User: An isoleucine in a target loop sits amid several side chains of my starting nanobody. The target is a heavy-metal-associated domain-containing protein from an unclassified Croceitalea.

Target: MRFKKNILPFIALLATISSFGQKQQTNLTTIEITISGMACQEGCADVINENIKNLTGVQNSEVSFEIGKAIVSYDSLIIPIDSIKQKIIATKVKNYNYVIEAIQTKQ

Starting nanobody: QVQLVETGGGLVQAGGSLRLSCAASGSTSSIYATGWFRQAPGKEREFVATISRNGDIIYYADSVKGRFTISRDNGKNMVYLQMHSLKPEDTAIYYCAARLRSSDQNNPNDAYWGQGTQVTVSS

Predicted starting complex, target first:
Amino acid sequence: MRFKKNILPFIALLATISSFGQKQQTNLTTIEITISGMACQEGCADVINENIKNLTGVQNSEVSFEIGKAIVSYDSLIIPIDSIKQKIIATKVKNYNYVIEAIQTKQ
Amino acid sequence: QVQLVETGGGLVQAGGSLRLSCAASGSTSSIYATGWFRQAPGKEREFVATISRNGDIIYYADSVKGRFTISRDNGKNMVYLQMHSLKPEDTAIYYCAARLRSSDQNNPNDAYWGQGTQVTVSS
């Protein structure tokens, strides 16, 4: 005979309470990515930005040559940060090499 | 609305294999992506893999690429994580999560999580 513990799913109870109240807060992650190796806005930053914007799971991105940074908002349940990083590094403009120096979560 | 149940966890030696299953029930037609996440003791939950409902978009974390394969069977509302070449660093509770299209403006939470299944990789 199967023993039934009404305790719980006490784990399930905790998860339900936490998940319900906090799911909305984790739908979108915003990160700031410091990028070196860009030479201008139009030829480097804008190309990187288009490639990031087209990734499934990315909602918004802005890449600035002047500041040397990208601001990216994405759904962390859909796309991992690794895929965003790899897309930046793999962007081909002439012989430029883009390097990610740092990533900071803004939210 | 949606319930997710993970199975297939267990104890395995390094280099071994396991297949995790995520069974979805309830309003499953609203699911547009399903993924696997893991949490080791003292660490934050991390992304492992995700697959879109059509199976046409698949992402992996770099730490599992080439070793793990996510797949789905829509006829059975199942998503699988086939794990090969397991390492002690893969030891964690593995969670299935489903991203739903929002169905309610008053409750825009559109992700559901399972209870988790333990994977332990001994060296």

What surrounds that isoleucine?

Advisor: It is I78, numbering each chain sequentially rather than by an antibody scheme. The binder's Y32, F47, T50, Y59 and R99 all touch it, and the target's D75, L77, I79 and P80 share its loop. Every structure and outcome here is computed, and none is measured.

User: Verdict on I57V+N107Y in the binder?

Advisor: Predicted beneficial, so this variant becomes the incumbent, the best design so far. In CDR2, the smaller valine keeps isoleucine's contact with the target's T56. In CDR3, tyrosine grazes the target's K23, where asparagine has no steady partner. These small changes explain little, and neither mutation can be credited alone.

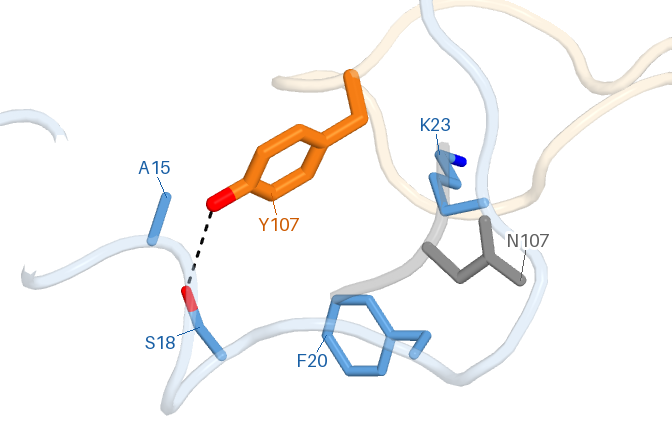
N107Y near the target's F20 and K23, with the old side chain gray, the new one orange and target residues blue. In every panel, a dashed line is a polar contact in that particular model; the text goes by what most predictions agree on, which may be fewer bonds.

User: Does Y59L+R99Q disrupt association with the target?

Advisor: Yes, severely in the prediction, which finds no reliable pose. Y59, in CDR2, hydrogen-bonds to the backbone of the target's T56 and lies against I78, I79, P80 and S83. R99, in CDR3, forms a salt bridge with the target's D75. Leucine lacks the hydroxyl and glutamine the charge, so either could be responsible.

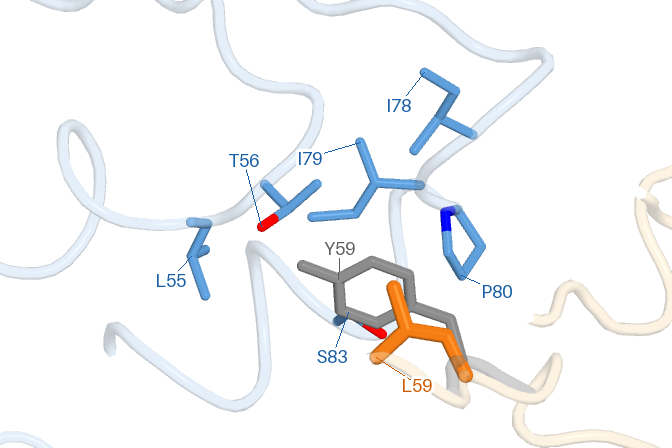
Y59L beside the target's T56, I78, I79 and P80.

User: Would D110E strengthen the grip?

Advisor: No, predicted binding stays roughly level. D110, in CDR3, rests against the target's K23, while the longer glutamate finds no lasting contact. That packing seems dispensable.

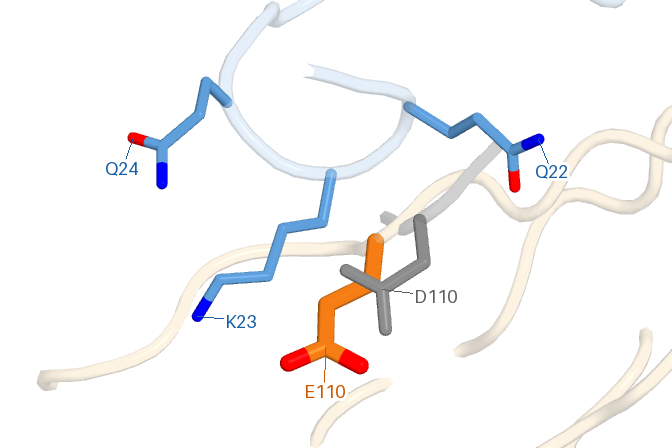
D110E near the target's Q22, K23 and Q24.

User: Is Y107H bad news for binding?

Advisor: No, the prediction is neutral. Tyrosine only brushes the target's K23 and histidine touches nothing consistently, so there is apparently little to lose.

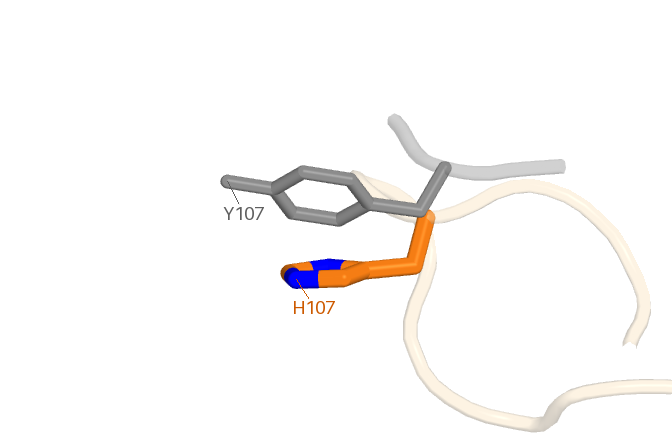
Y107H, with no target residue close enough to draw.

User: With R99H, would the binder hold on more firmly?

Advisor: No, far less firmly, the model predicts, and no dependable pose emerges. Arginine pairs with the target's D75 and packs against L77. Histidine is shorter and mostly uncharged, so it probably cannot replace that salt bridge.

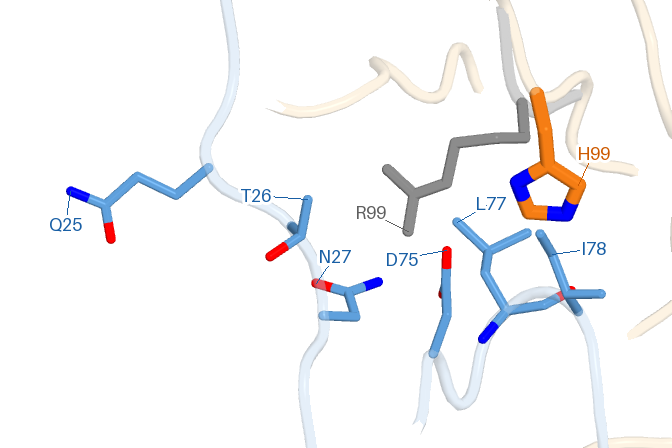
R99H beside the target's D75, L77 and I78.

User: Verdict on R99Y?

Advisor: Predicted to be highly detrimental, leaving the placement uncertain. A tyrosine ring could in principle cover the target's L77, but it offers D75 no positive charge.

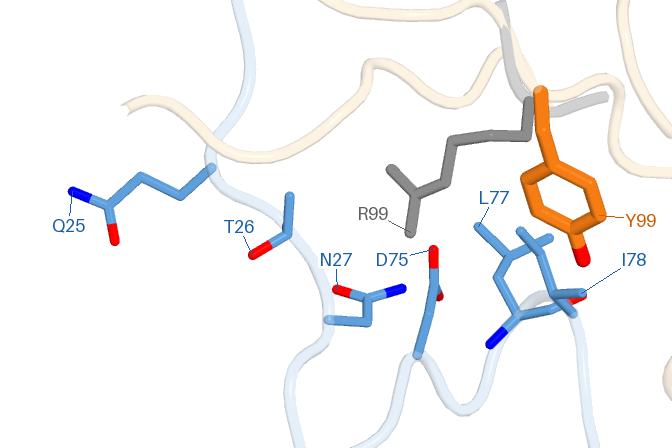
R99Y with the target's N27, D75 and L77.

User: Does R99N disrupt association?

Advisor: Yes, computed association falls sharply, without a trustworthy pose. Asparagine can donate hydrogen bonds, but it is neutral and likely too short to take over arginine's contacts with the target's D75 and L77.

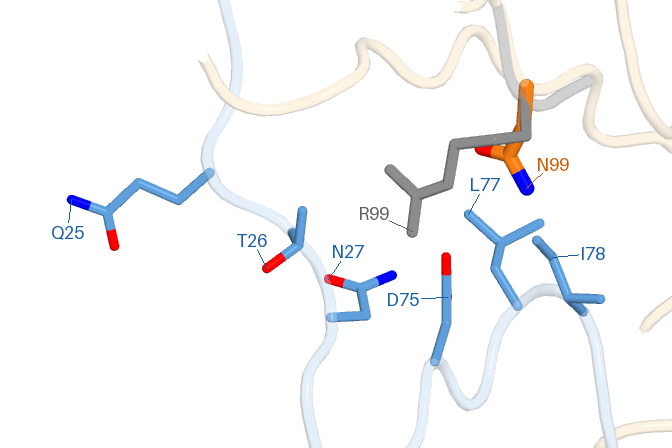
R99N near the target's D75 and L77.

User: Would T50W strengthen the grip?

Advisor: No, the predicted grip is much weaker, and the binder has no clear placement. In the incumbent, T50 of CDR2 packs against the target's I78 and hydrogen-bonds to its backbone. Tryptophan removes the hydroxyl and probably crowds that loop.

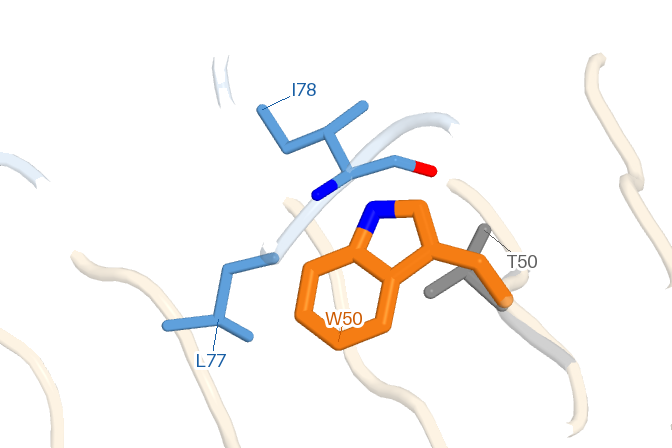
T50W next to the target's L77 and I78.

User: Is S102Y bad news?

Advisor: No, it is neutral in the model. Neither serine nor tyrosine at this CDR3 position keeps contact with the target. The binder's R99 gains packing against I78, without evident benefit.

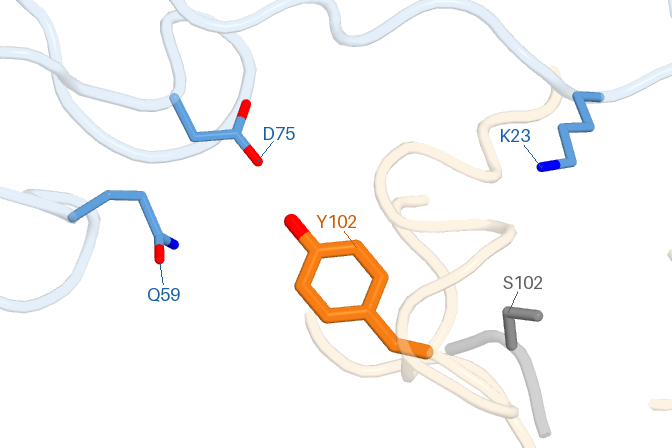
S102Y with the target's K23, Q59 and D75.

User: Would the binder hold more firmly with R99M?

Advisor: No, less firmly by prediction, though a shifted pose survives. Methionine packs on the target's L77 and I78, but the D75 salt bridge is gone. The binder's F47 trades I79 for L77, and its N109 gains hydrogen bonds to T26. A long, flexible, nonpolar chain seems to replace arginine's packing without making up for its charge.

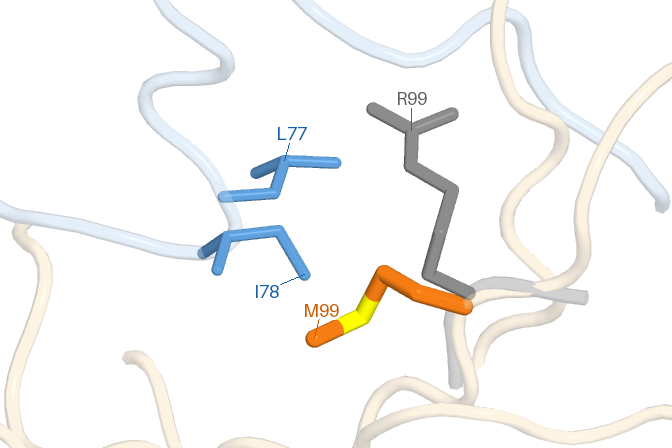
R99M against the target's L77 and I78.

User: Verdict on R99Q alone?

Advisor: Strongly detrimental in the prediction, with no credible pose. Glutamine's neutral amide cannot form the salt bridge with the target's D75. This mutation suffices to reproduce the earlier double variant's loss, so the effect of Y59L remains unknown.

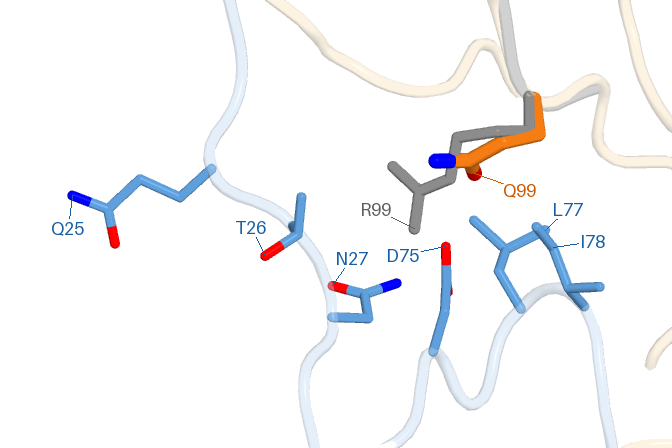
R99Q beside the target's D75, L77 and I78.

User: Does S52T disrupt association?

Advisor: No, predicted association improves, and this becomes the incumbent. Serine at this CDR2 position has no steady contact, while threonine just reaches the target's T56. Meanwhile the binder's F47 loses its packing on I78 and I79, so the contacts do not readily explain the gain.

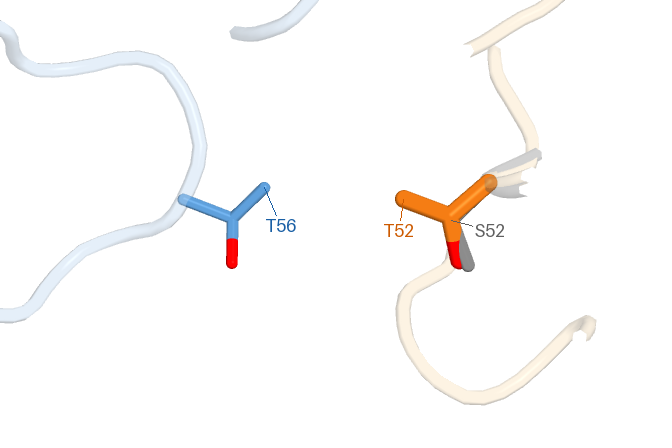
S52T near the target's T56.

User: Would A33T strengthen the grip?

Advisor: Yes, modelled binding strengthens, and the mutation joins the incumbent. Both residues at this CDR1 position pack against the target's I78, but the larger threonine may fit it more snugly. The pose shifts, the binder's F47 regains I78 and I79, and its D62 makes a backbone hydrogen bond to D82. The benefit may therefore come partly from reseating the binder.

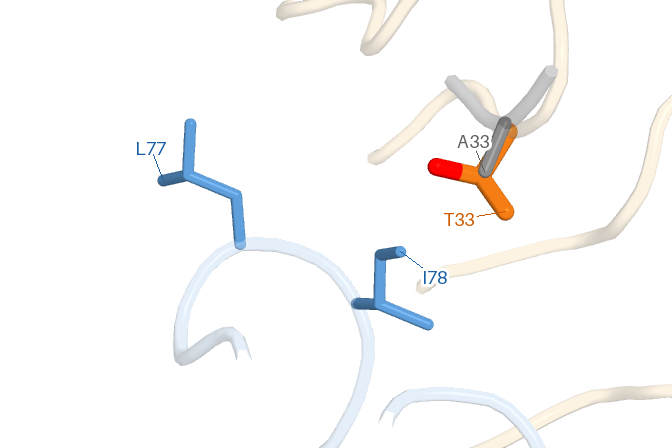
A33T beside the target's L77 and I78.

User: Is N109R bad news?

Advisor: No, predicted binding hardly changes. This CDR3 asparagine skims the target's K23 through T26, and arginine skims only T26. Such light contacts appear to matter little.

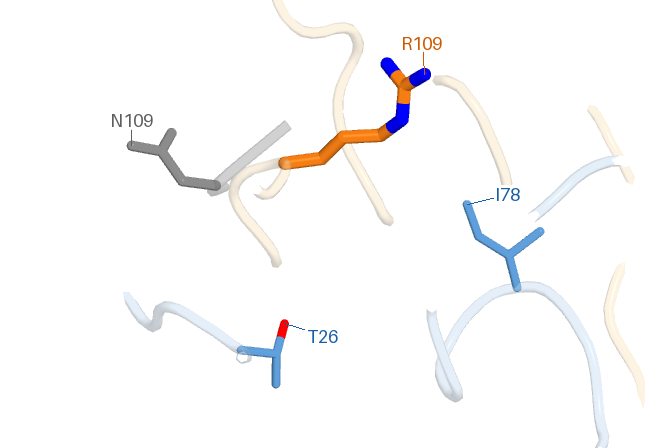
N109R with the target's T26 and I78.

User: Would T50F give a firmer hold?

Advisor: No, the predicted hold is far weaker, with no well-defined pose. Like tryptophan, phenylalanine is bulky and lacks the hydroxyl that bonds to the backbone of the target's I78. Crowding and the lost bond are both plausible causes, and these variants cannot separate them.

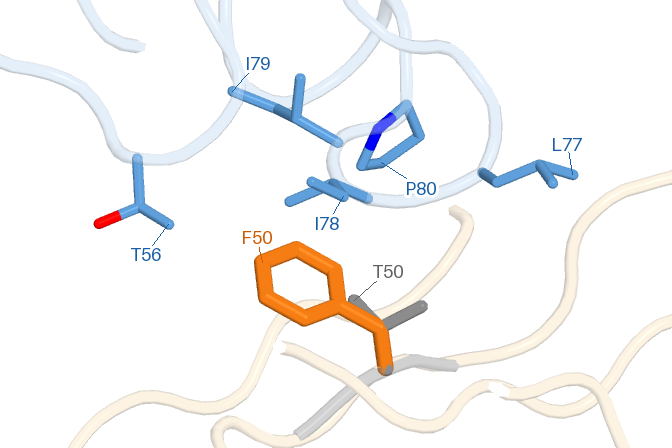
T50F near the target's L77, I78 and I79.

User: Verdict on Y107L?

Advisor: Predicted neutral. In the current incumbent, Y107 packs against and hydrogen-bonds to the target's Q59. Leucine gives up both, suggesting that this hydrogen bond contributes little.

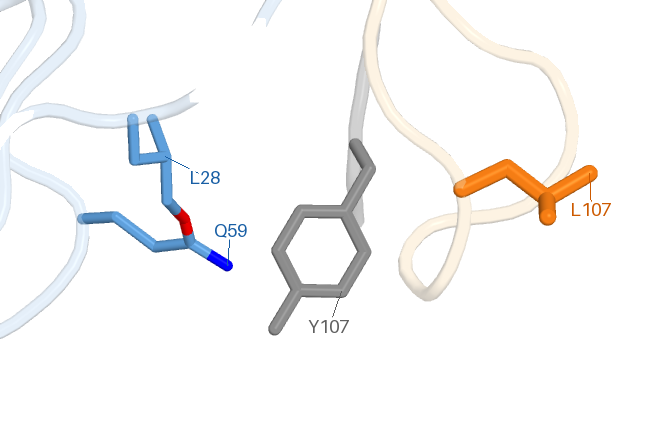
Y107L near the target's L28 and Q59.

User: Does Y59W disrupt association?

Advisor: Yes, it is predicted to weaken. Tryptophan keeps the hydrogen bond to the backbone of the target's T56, still covers I79, P80 and S83, and adds L55. However, it loses tyrosine's packing on T56 and I78, so the larger ring seems to fit less well.

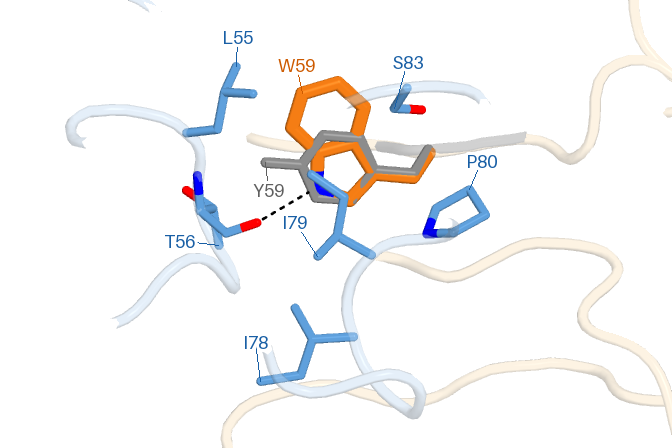
Y59W among the target's L55, T56, I78, I79, P80 and S83.

User: Which design is best overall?

Advisor: The one carrying A33T+S52T+I57V+N107Y. It is predicted to bind far better than the start, with moderate confidence in the interface.

Final nanobody: QVQLVETGGGLVQAGGSLRLSCAASGSTSSIYTTGWFRQAPGKEREFVATITRNGDVIYYADSVKGRFTISRDNGKNMVYLQMHSLKPEDTAIYYCAARLRSSDQNYPNDAYWGQGTQVTVSS

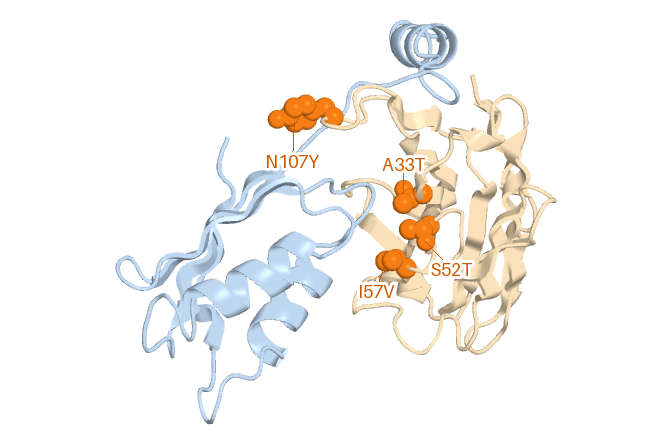
The final complex, with the target pale blue, the binder pale orange and side chains that differ from the start as orange spheres.

User: What does this target want from a binder?

Advisor: The predictions favor a close fit around its loop from D75 to P80. Binder position 99 needs arginine, whose charge meets D75 while its long chain lies against L77 and I78. Position 50 favors a small threonine bonding to the I78 backbone. Position 59 favors tyrosine over tryptophan, bridging T56 and the loop. Threonine is also preferred at 33, against I78, and at 52, near T56.

The binder's Y32, F37, F47 and W113 add aromatic packing around the target's L77 to P80, though no variant tests them. CDR3 positions 102, 107, 109 and 110 tolerate the substitutions tried, with no predicted gain from any single one. The predictions argue against uncharged residues at 99, aromatic rings at 50 and a larger ring at 59.